# Reading a nanobody's interface with peptidase M15

## The starting design and its footprint

The starting design is a 120-residue nanobody modelled against peptidase M15 from Prevotellaceae. Every structure and outcome here comes from computation, and none from an experiment.

Target, possibly one domain of the enzyme: MNKNNKKNRNMKRENTQHACPFRLTPHFTLEEMTHSETARLYDIDNTPTPEVIHNLQTLCTKVLEPLRKEFGPVRVTSGYRSAWLNHLVGGVKRSQHILGQAADIHIPDRRRGVGMLEFIFMTLDYDQLLLEHNAQGGEWIHVSYNESHNRCVMIPYYMGN

Starting nanobody: QVQLQESGGGLVQAGGSLRLSCAASGSFTPDYGMGWYRQAPGKQRELVAHSNSNGDTAYADSVKGRFTISRDNAKNTVYLQMNSLKPEDTAVYYCNALRVEPPESVESYWGQGTQVTVSS

Predicted starting complex, target first:
Amino acid sequence: MNKNNKKNRNMKRENTQHACPFRLTPHFTLEEMTHSETARLYDIDNTPTPEVIHNLQTLCTKVLEPLRKEFGPVRVTSGYRSAWLNHLVGGVKRSQHILGQAADIHIPDRRRGVGMLEFIFMTLDYDQLLLEHNAQGGEWIHVSYNESHNRCVMIPYYMGN
Amino acid sequence: QVQLQESGGGLVQAGGSLRLSCAASGSFTPDYGMGWYRQAPGKQRELVAHSNSNGDTAYADSVKGRFTISRDNAKNTVYLQMNSLKPEDTAVYYCNALRVEPPESVESYWGQGTQVTVSS
């Protein structure tokens, strides 16, 4: 039903995404930090509060912009998640994604991903820094920043399962 | 390809109960999240209850305390126990199976729906 409407129209969050993007920082927009295909498919409102927007701006400033400067464009696969969205994707109830404090970052391959992880570990402040993977061998970086309480916890899980 | 078959809908008096079932077949595994949507004529569809891949449950505010979702993994079946039914619960109820594999993979399958009609 919804798939047919999607197919019959170009797959664009069309006129809602046509407006000038709200830029959190020079290279990261609110749209890309709140985008979720799961939210779209399930009609979940993923609109952040002003407090979450502030946290996203901090995360982008302190982590994502420096990372982009070092490695070129960074693709965020998951940023802010509303509570319903977090539940649907299997996130833990206290996920920092709910607070706008975390982002999952695409890595092109293991070697470059390890390089990005090492850069964050050695040069930036952060709360959590994880190399995560799924059973199919997919890998990504999860990084969080908590302005009030950065724990500097790094967990380098290197193998998918 | 996952196939979903709902059952248990029907006509019920206000204050009554119904139990919806959704049996999954095909390439279904317990790591799919499963849940129930409903859509009344002229209204947007609404996520009613959901059990995610970790076994956590969540409910729309409109049904909390009246509806309970449960799963039987041995039968690949999810249930929605609906108690204290009200006329505003009248809708087509759809089962959904969802698997989200980070970072980008989303698999979603829908049943054909089952009508629930609550008369006053």
């Amino acid at each position: 039903m919804n798939k047919n409407n999607k197919k019959n129209r170009n797959m664009k969050r069309e006129n809602t995404q046509h407006a000038c993007p709200f830029r959190l920082t020079p290279h990261f927009t609110l749209e890309e930090m709140t985008h979720s295909e799961t939210a779209r498919l399930y009609d979940i409102d993923n609109t952040p509060t002003p407090e979450v927007i502030h946290n996203l701006q901090t995360l982008c400033t302190k982590v994502l912009e420096p990372l982009r400067k070092e490695f070129g464009p960074v693709r965020v696969t998951s940023g802010y998640r509303s509570a319903w969205l977090n539940h649907l994707v299997g996130g833990v109830k206290r996920s920092q994604h709910i607070l706008g404090q975390a982002a999952d970052i695409h890595i092109p391959d293991r070697r470059r991903g390890v390089g990005m992880l090492e850069f964050i570990f050695m040069t930036l402040d952060y709360d959590q820094l994880l190399l995560e993977h799924n059973a199919q061998g997919g890998e990504w970086i999860h990084v969080s920043y908590n302005e009030s309480h950065n724990r500097c916890v790094m967990i380098p899980y290197y193998m998918g399962n | 390809q996952v196939q979903l078959q709902e059952s248990g809908g029907g006509l019920v008096q206000a204050g009554g109960s119904l139990r919806l079932s959704c049996a999954a077949s095909g390439s279904f595994t317990p790591d799919y999240g499963m849940g129930w949507y409903r859509q009344a004529p002229g209204k947007q569809r609404e996520l009613v209850a959901h059990s995610n891949s970790n076994g956590d449950t969540a409910y729309a505010d409109s049904v909390k305390g009246r509806f309970t979702i449960s799963r039987d993994n041995a039968k690949n079946t999810v249930y929605l126990q609906m108690n204290s039914l009200k006329p505003e619960d009248t809708a087509v109820y759809y089962c959904n199976a969802l698997r989200v594999e980070p970072p980008e993979s989303v698999e979603s399958y829908w049943g054909q729906g089952t009508q629930v009609t609550v008369s006053s």

Numbering runs sequentially along each chain, with no antibody scheme. In the nanobody's CDR2, His50, Asn52 and Ala58 gather around the target's helical His87. In CDR3, Leu98 lies between the target's Tyr42 and Leu88, while Pro102 reaches its Trp140. The framework joins in, with Arg45 forming a salt bridge to the target's Asp43.

Each variant is compared with the parent, the best design up to that point. All changes are in the nanobody.

## CDR2 and CDR3 along the target's helices

Should Ser53→Tyr, Asp56→Thr and Leu98→Tyr together be expected to gain binding? No, predicted binding falls steeply, and no reliable complex emerges. In the parent, Ser53 and Asp56 only graze the target, whereas Leu98 sits against its Tyr42 and Leu88. That makes position 98 a suspect, but this variant cannot separate the changes.

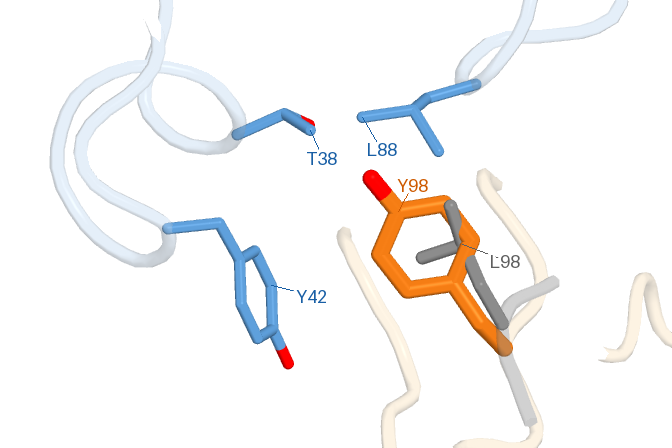
Leu98→Tyr near the target's Thr38, Tyr42 and Leu88, with the old side chain gray, the new one orange and target residues blue. Dashes in these pictures mark polar contacts in a single prediction; some don't hold up in repeat predictions, and the text doesn't count them.

Is Tyr59→His a good or a bad idea for binding? Neither, really: predicted binding holds steady. Both rings just brush the target's Trp84, so this CDR2 position seems to have little at stake. The parent stays.

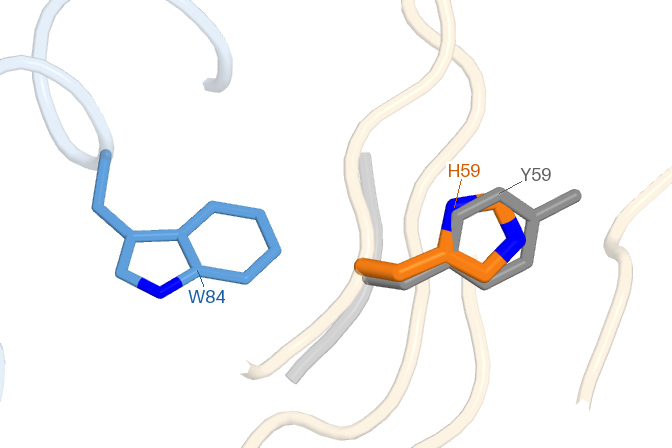
Tyr59→His beside the target's Trp84.

Relative to the parent, is Leu98→Phe a tighter or a looser binder? Far looser in the prediction, with no dependable placement on the target. Phenylalanine is hydrophobic like leucine, but larger and more rigid. The space between the target's Tyr42 and Leu88 probably suits a branched aliphatic group better than a flat ring.

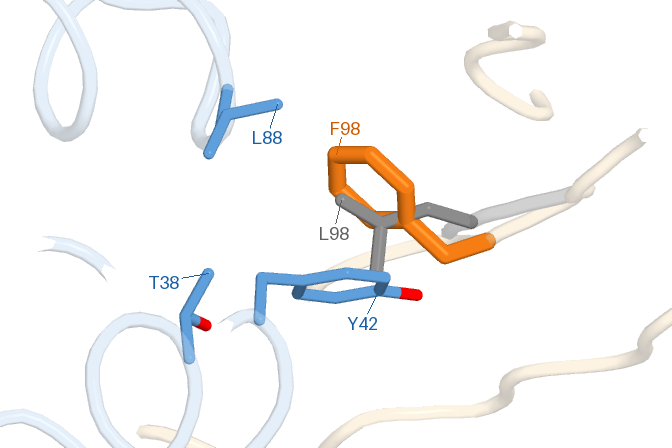
Leu98→Phe with the target's Thr38, Tyr42 and Leu88.

## The CDR3 tip and the centre of the interface

What is the verdict on Pro102→Tyr: tighter, looser or the same? Tighter, as modelled. Proline touches the target's Trp140 and makes a backbone hydrogen bond to its Asn134. Tyrosine keeps the Trp140 contact and exchanges that bond for hydrogen bonds to the target's His106 and Glu139 backbone. A long aromatic side chain with a polar tip plausibly suits this mixed surface. This variant becomes the parent.

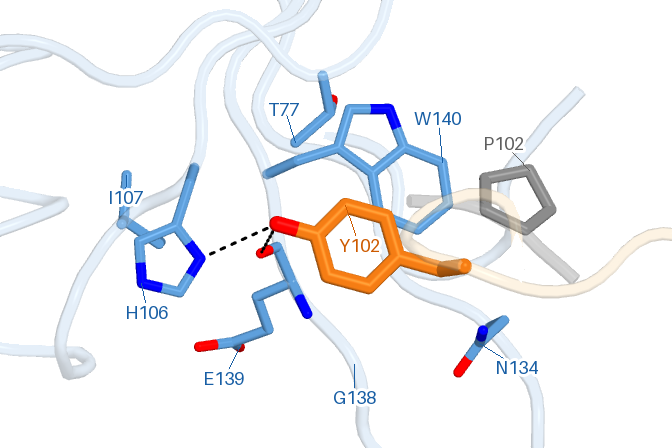
Pro102→Tyr among the target's His106, Asn134, Glu139 and Trp140.

Do His50→Ala, Ala58→Glu and Glu104→Gln make a gain-of-binding variant? No, the predicted loss is large, and the nanobody finds no convincing position. In the parent, His50 and Ala58 both lie against the target's Trp84 and His87, while Glu104 hydrogen-bonds along the target's Ser36 to Thr38. Removing a ring, crowding a small site with a charge or neutralising Glu104 could each contribute.

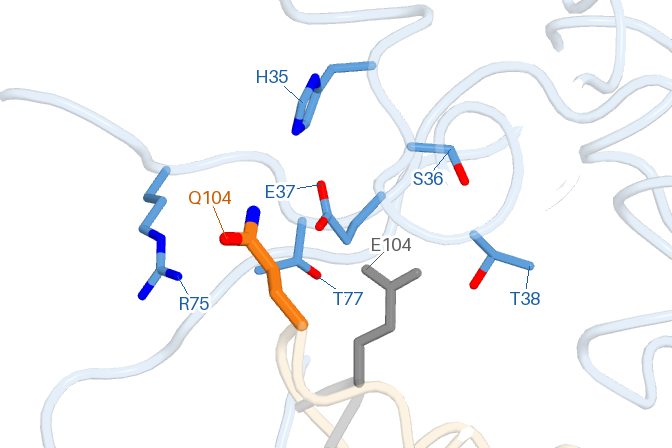
Glu104→Gln near the target's Ser36, Glu37 and Thr38.

How about His50→Leu alone, good idea or bad? Bad: computed binding drops sharply, and the docking is again uncertain. His50 nestles among the target's Trp84, His87 and Leu88 and hydrogen-bonds to His87 through both side chain and backbone. Leucine offers bulk without a polar ring, which suggests that hydrophobic filling is not enough here.

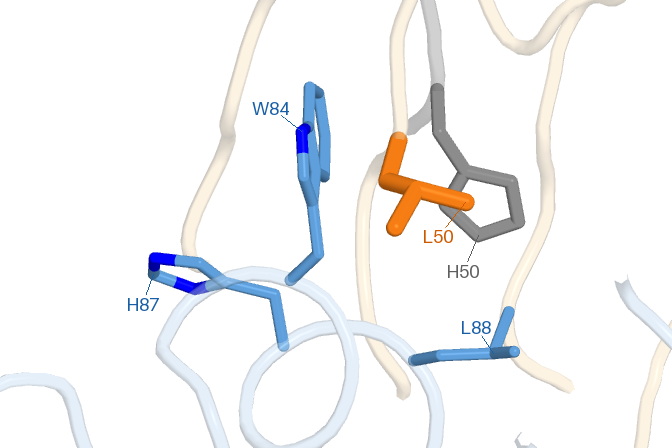
His50→Leu facing the target's Trp84, His87 and Leu88.

Does Leu98→Tyr by itself bind more tightly or more loosely than the parent? Much more loosely, by prediction, without a trustworthy complex. This change needs no help from the CDR2 changes that first accompanied it. Tyrosine and phenylalanine fare alike between the target's Tyr42 and Leu88, pointing to the ring rather than the hydroxyl as the likely problem.

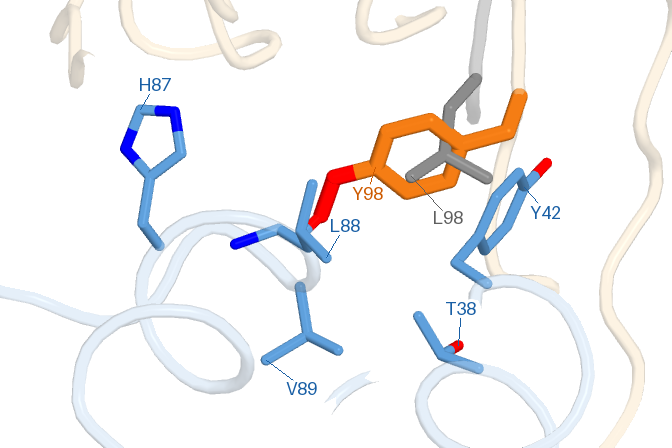
Leu98→Tyr with the target's Tyr42, His87, Leu88 and Val89.

## The CDR2 rim and the CDR3 flank

Tighter, looser or the same for Asp56→Asn? Predicted binding is about the same. Asp56 rests against the target's Lys93, while asparagine only skims Lys93 and His87. The negative charge apparently adds little despite the nearby lysine. The parent is kept.

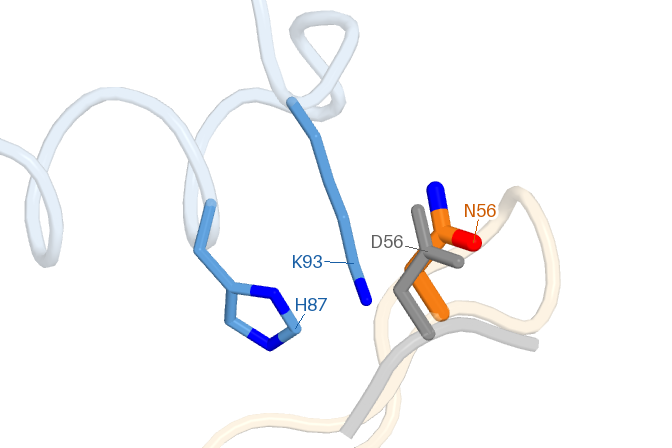
Asp56→Asn near the target's His87 and Lys93.

Should Tyr59→Met count as a gain in binding? No, the modelled effect is neutral, and the change is not kept. Methionine remains at the fringe of the target's Trp84, as tyrosine and histidine do, so an aromatic ring seems unnecessary here.

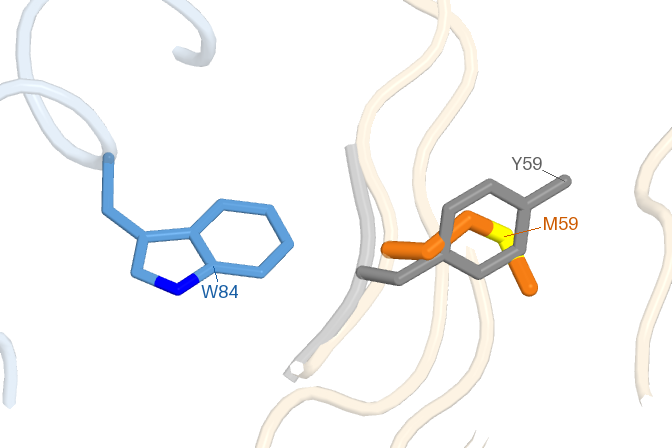
Tyr59→Met beside the target's Trp84.

Is Ser105→Val a good move or a bad one? A very good one: predicted affinity rises greatly. Serine has no lasting contact, whereas valine lays its hydrophobic branch against the target's Tyr42.

The nanobody also shifts. Its Tyr102 gains contact with the target's Gly90 and Gly160, plus a backbone hydrogen bond to Asn134. Its Asn96 lets go of the target's Tyr42, and its Pro103 leaves the target's Thr77. The benefit probably reflects both the new hydrophobic contact and this reseating. The variant becomes the parent.

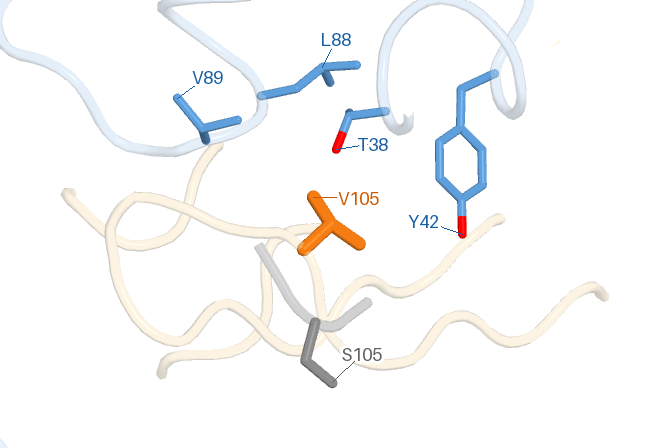
Ser105→Val near the target's Thr38, Tyr42, Leu88 and Val89, with the old binder laid onto the new pose.

Against this parent, is Thr57→Ile tighter or looser? Neither; computed affinity roughly matches. Both side chains make only glancing contact with the target's His87, so the added hydrophobicity seems to find little to cover. Thr57 stays.

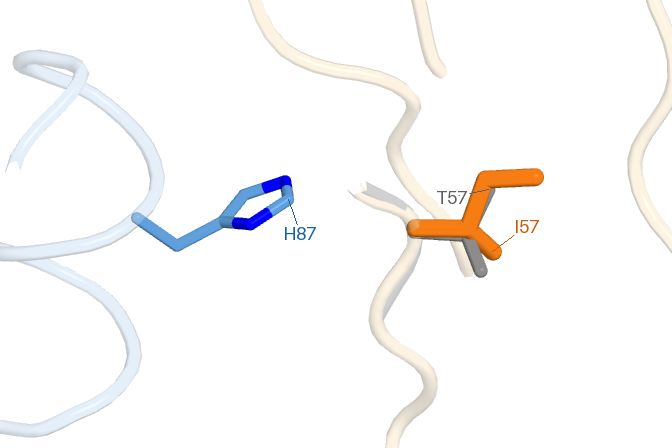
Thr57→Ile beside the target's His87.

## Around the target's Gly90 and Trp140

What is the verdict on His50→Leu, Tyr59→Ile and Tyr102→Trp together? Far looser, as predicted by the model. Tryptophan spreads further than tyrosine, adding the target's Val89 and Gly91 and a hydrogen bond to its Glu132. Ile59 stays peripheral. Leu50 keeps its neighbours but loses the hydrogen bonds to the target's His87, and the nanobody's Leu47 and Asp56 also lose contacts. Since His50→Leu is damaging alone, it may explain the result, leaving tryptophan's own worth unknown.

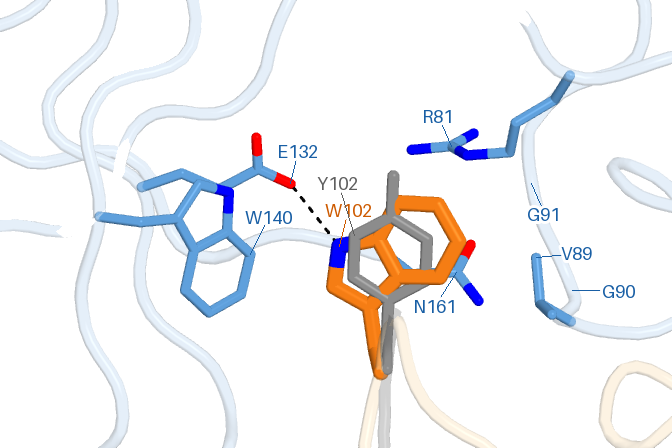
Tyr102→Trp among the target's Val89, Gly90, Gly91, Glu132 and Trp140.

Are Glu101→Asp, Pro103→Ser and Ser108→Leu a gain-of-binding combination? No, it is predicted to lose binding. Asp101 trades contact with the target's Gln136 for a hydrogen bond to its Asn134. Ser103 gives up proline's hold on the target's Trp140, and Leu108 still touches the target's Tyr42 but without serine's hydrogen bond. The nanobody's Tyr102 also loses its Gly90 contact and Asn134 bond. A less well seated CDR3 is plausible, though no single change can be blamed.

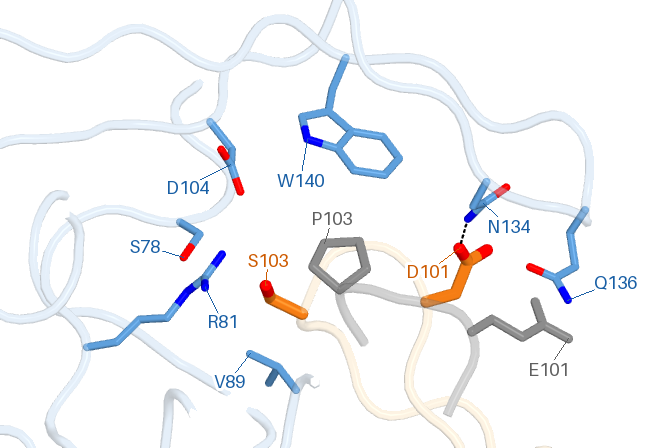
Pro103→Ser and Glu101→Asp near the target's Val89, Asn134, Gln136 and Trp140.

Good idea or bad: Ser53→Gly, Asn54→Val and Tyr59→Glu? Good; expected affinity rises, and all three changes pass into the new parent. Gly53 drops a faint contact with the target's Gly90. Val54 still leans on Gly90 but loses asparagine's hydrogen bond to its backbone, and Glu59 only brushes the target's Trp84. Elsewhere, the nanobody's Leu47 and Trp110 lose contacts. These contacts do not explain the gain, and no change can be credited alone.

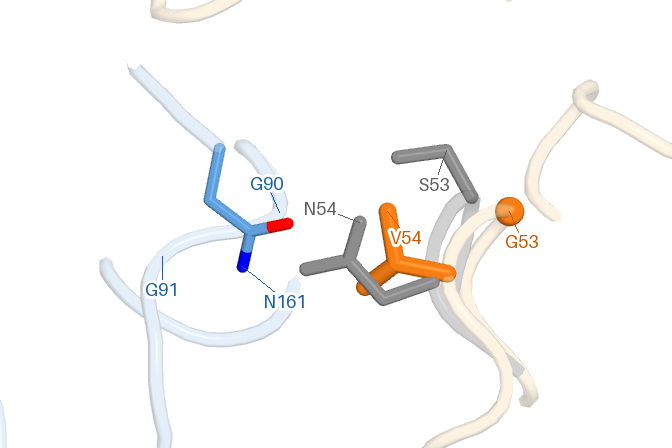
Asn54→Val and Ser53→Gly near the target's Gly90, Gly91 and Asn161.

Is Tyr102→His tighter or looser than the parent? Looser, in the computation. Tyrosine now spans the target's Val89, Gly90, Trp140, Gly160 and Asn161, with a backbone hydrogen bond to Asn134. Histidine keeps only Trp140 from that set, hydrogen-bonding to it and to the target's Asp104. The nanobody shifts, and its Pro103 leaves Trp140. The smaller ring probably cannot bridge the site.

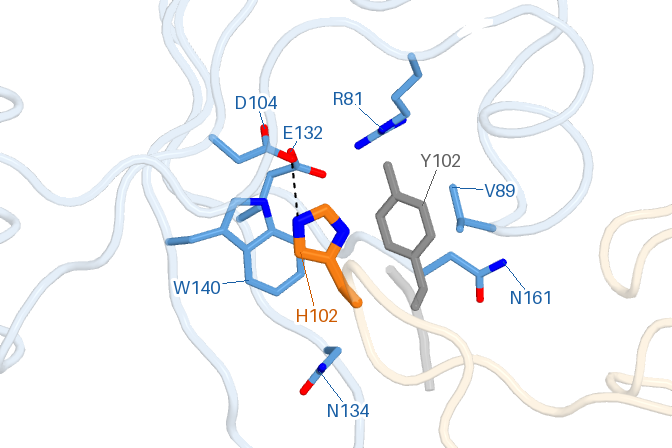
Tyr102→His with the target's Val89, Asp104, Asn134, Trp140 and Asn161.

How do Asn52→Tyr, Glu59→Arg and Tyr102→Ala come out: tighter, looser or the same? Predicted binding is much looser, and no credible arrangement is found. The variant puts a bulky ring where Asn52 hydrogen-bonds to the target's His87 backbone, reverses a peripheral charge and removes the broad contact surface of Tyr102. The first and last seem likelier causes, but neither is tested alone.

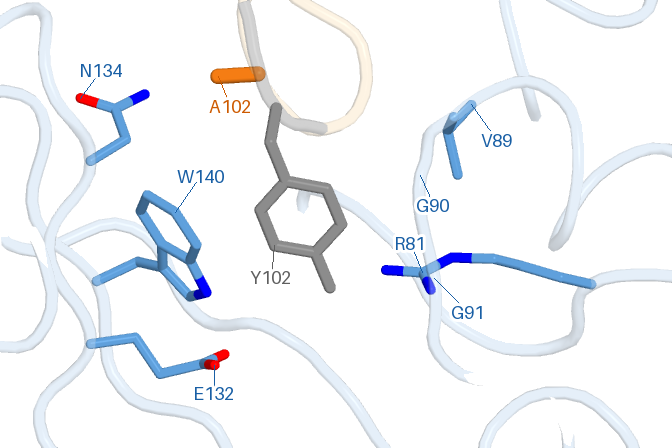
Tyr102→Ala with the target's Val89, Gly90, Asn134 and Trp140.

Should Tyr102→Arg be considered a gain in binding? No, modelled binding falls. Arginine forms a salt bridge with the target's Glu132 and hydrogen bonds to its His133 and Asn161 backbones, while keeping the contacts with Asn134, Trp140 and Gly160. However, it no longer covers the target's Val89 and Gly90. The polar gains may not repay that loss and the cost of burying a flexible, charged side chain.

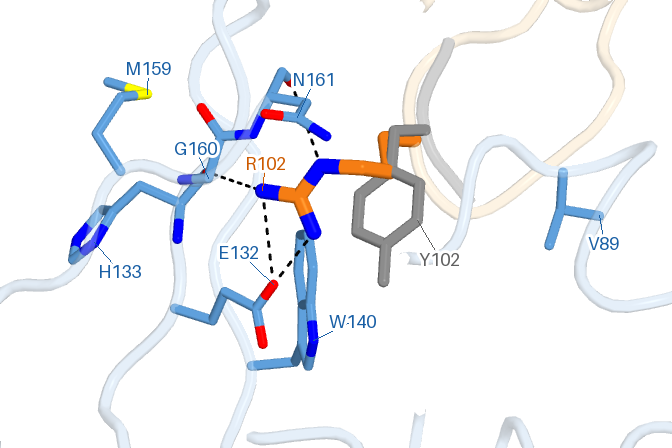
Tyr102→Arg among the target's Val89, Glu132, His133, Trp140, Gly160 and Asn161.

## The assembled interface

The best design carries Ser53→Gly, Asn54→Val, Tyr59→Glu, Pro102→Tyr and Ser105→Val. It is predicted to bind far better than the starting nanobody, with a confidently modelled interface.

Final nanobody: QVQLQESGGGLVQAGGSLRLSCAASGSFTPDYGMGWYRQAPGKQRELVAHSNGVGDTAEADSVKGRFTISRDNAKNTVYLQMNSLKPEDTAVYYCNALRVEYPEVVESYWGQGTQVTVSS

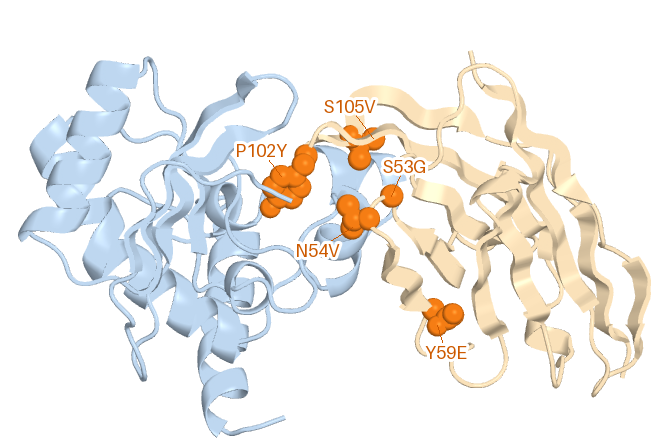
The final complex, with the target pale blue, the nanobody pale orange and side chains that differ from the start as orange spheres.

On the target's helices, the predictions favor compact hydrophobic side chains around Tyr42 and Leu88: leucine at nanobody position 98 and valine at 105. Around the target's His87, they favor the polar ring of His50, with Asn52 and the small Ala58 alongside, although those two are changed only in combinations.

Between the target's Gly90 and Trp140, they favor a broad aromatic side chain at nanobody position 102, where tyrosine outperforms proline, histidine and arginine. Its neighbour Pro103 also touches Trp140. Nanobody positions 56, 57 and 59 tolerate the single changes tried, while Gly53, Val54 and Glu59 are supported only as a set.

The predictions argue against aromatic rings at 98, against giving up histidine at 50, and against trading the reach of Tyr102 for extra hydrogen bonds or a salt bridge.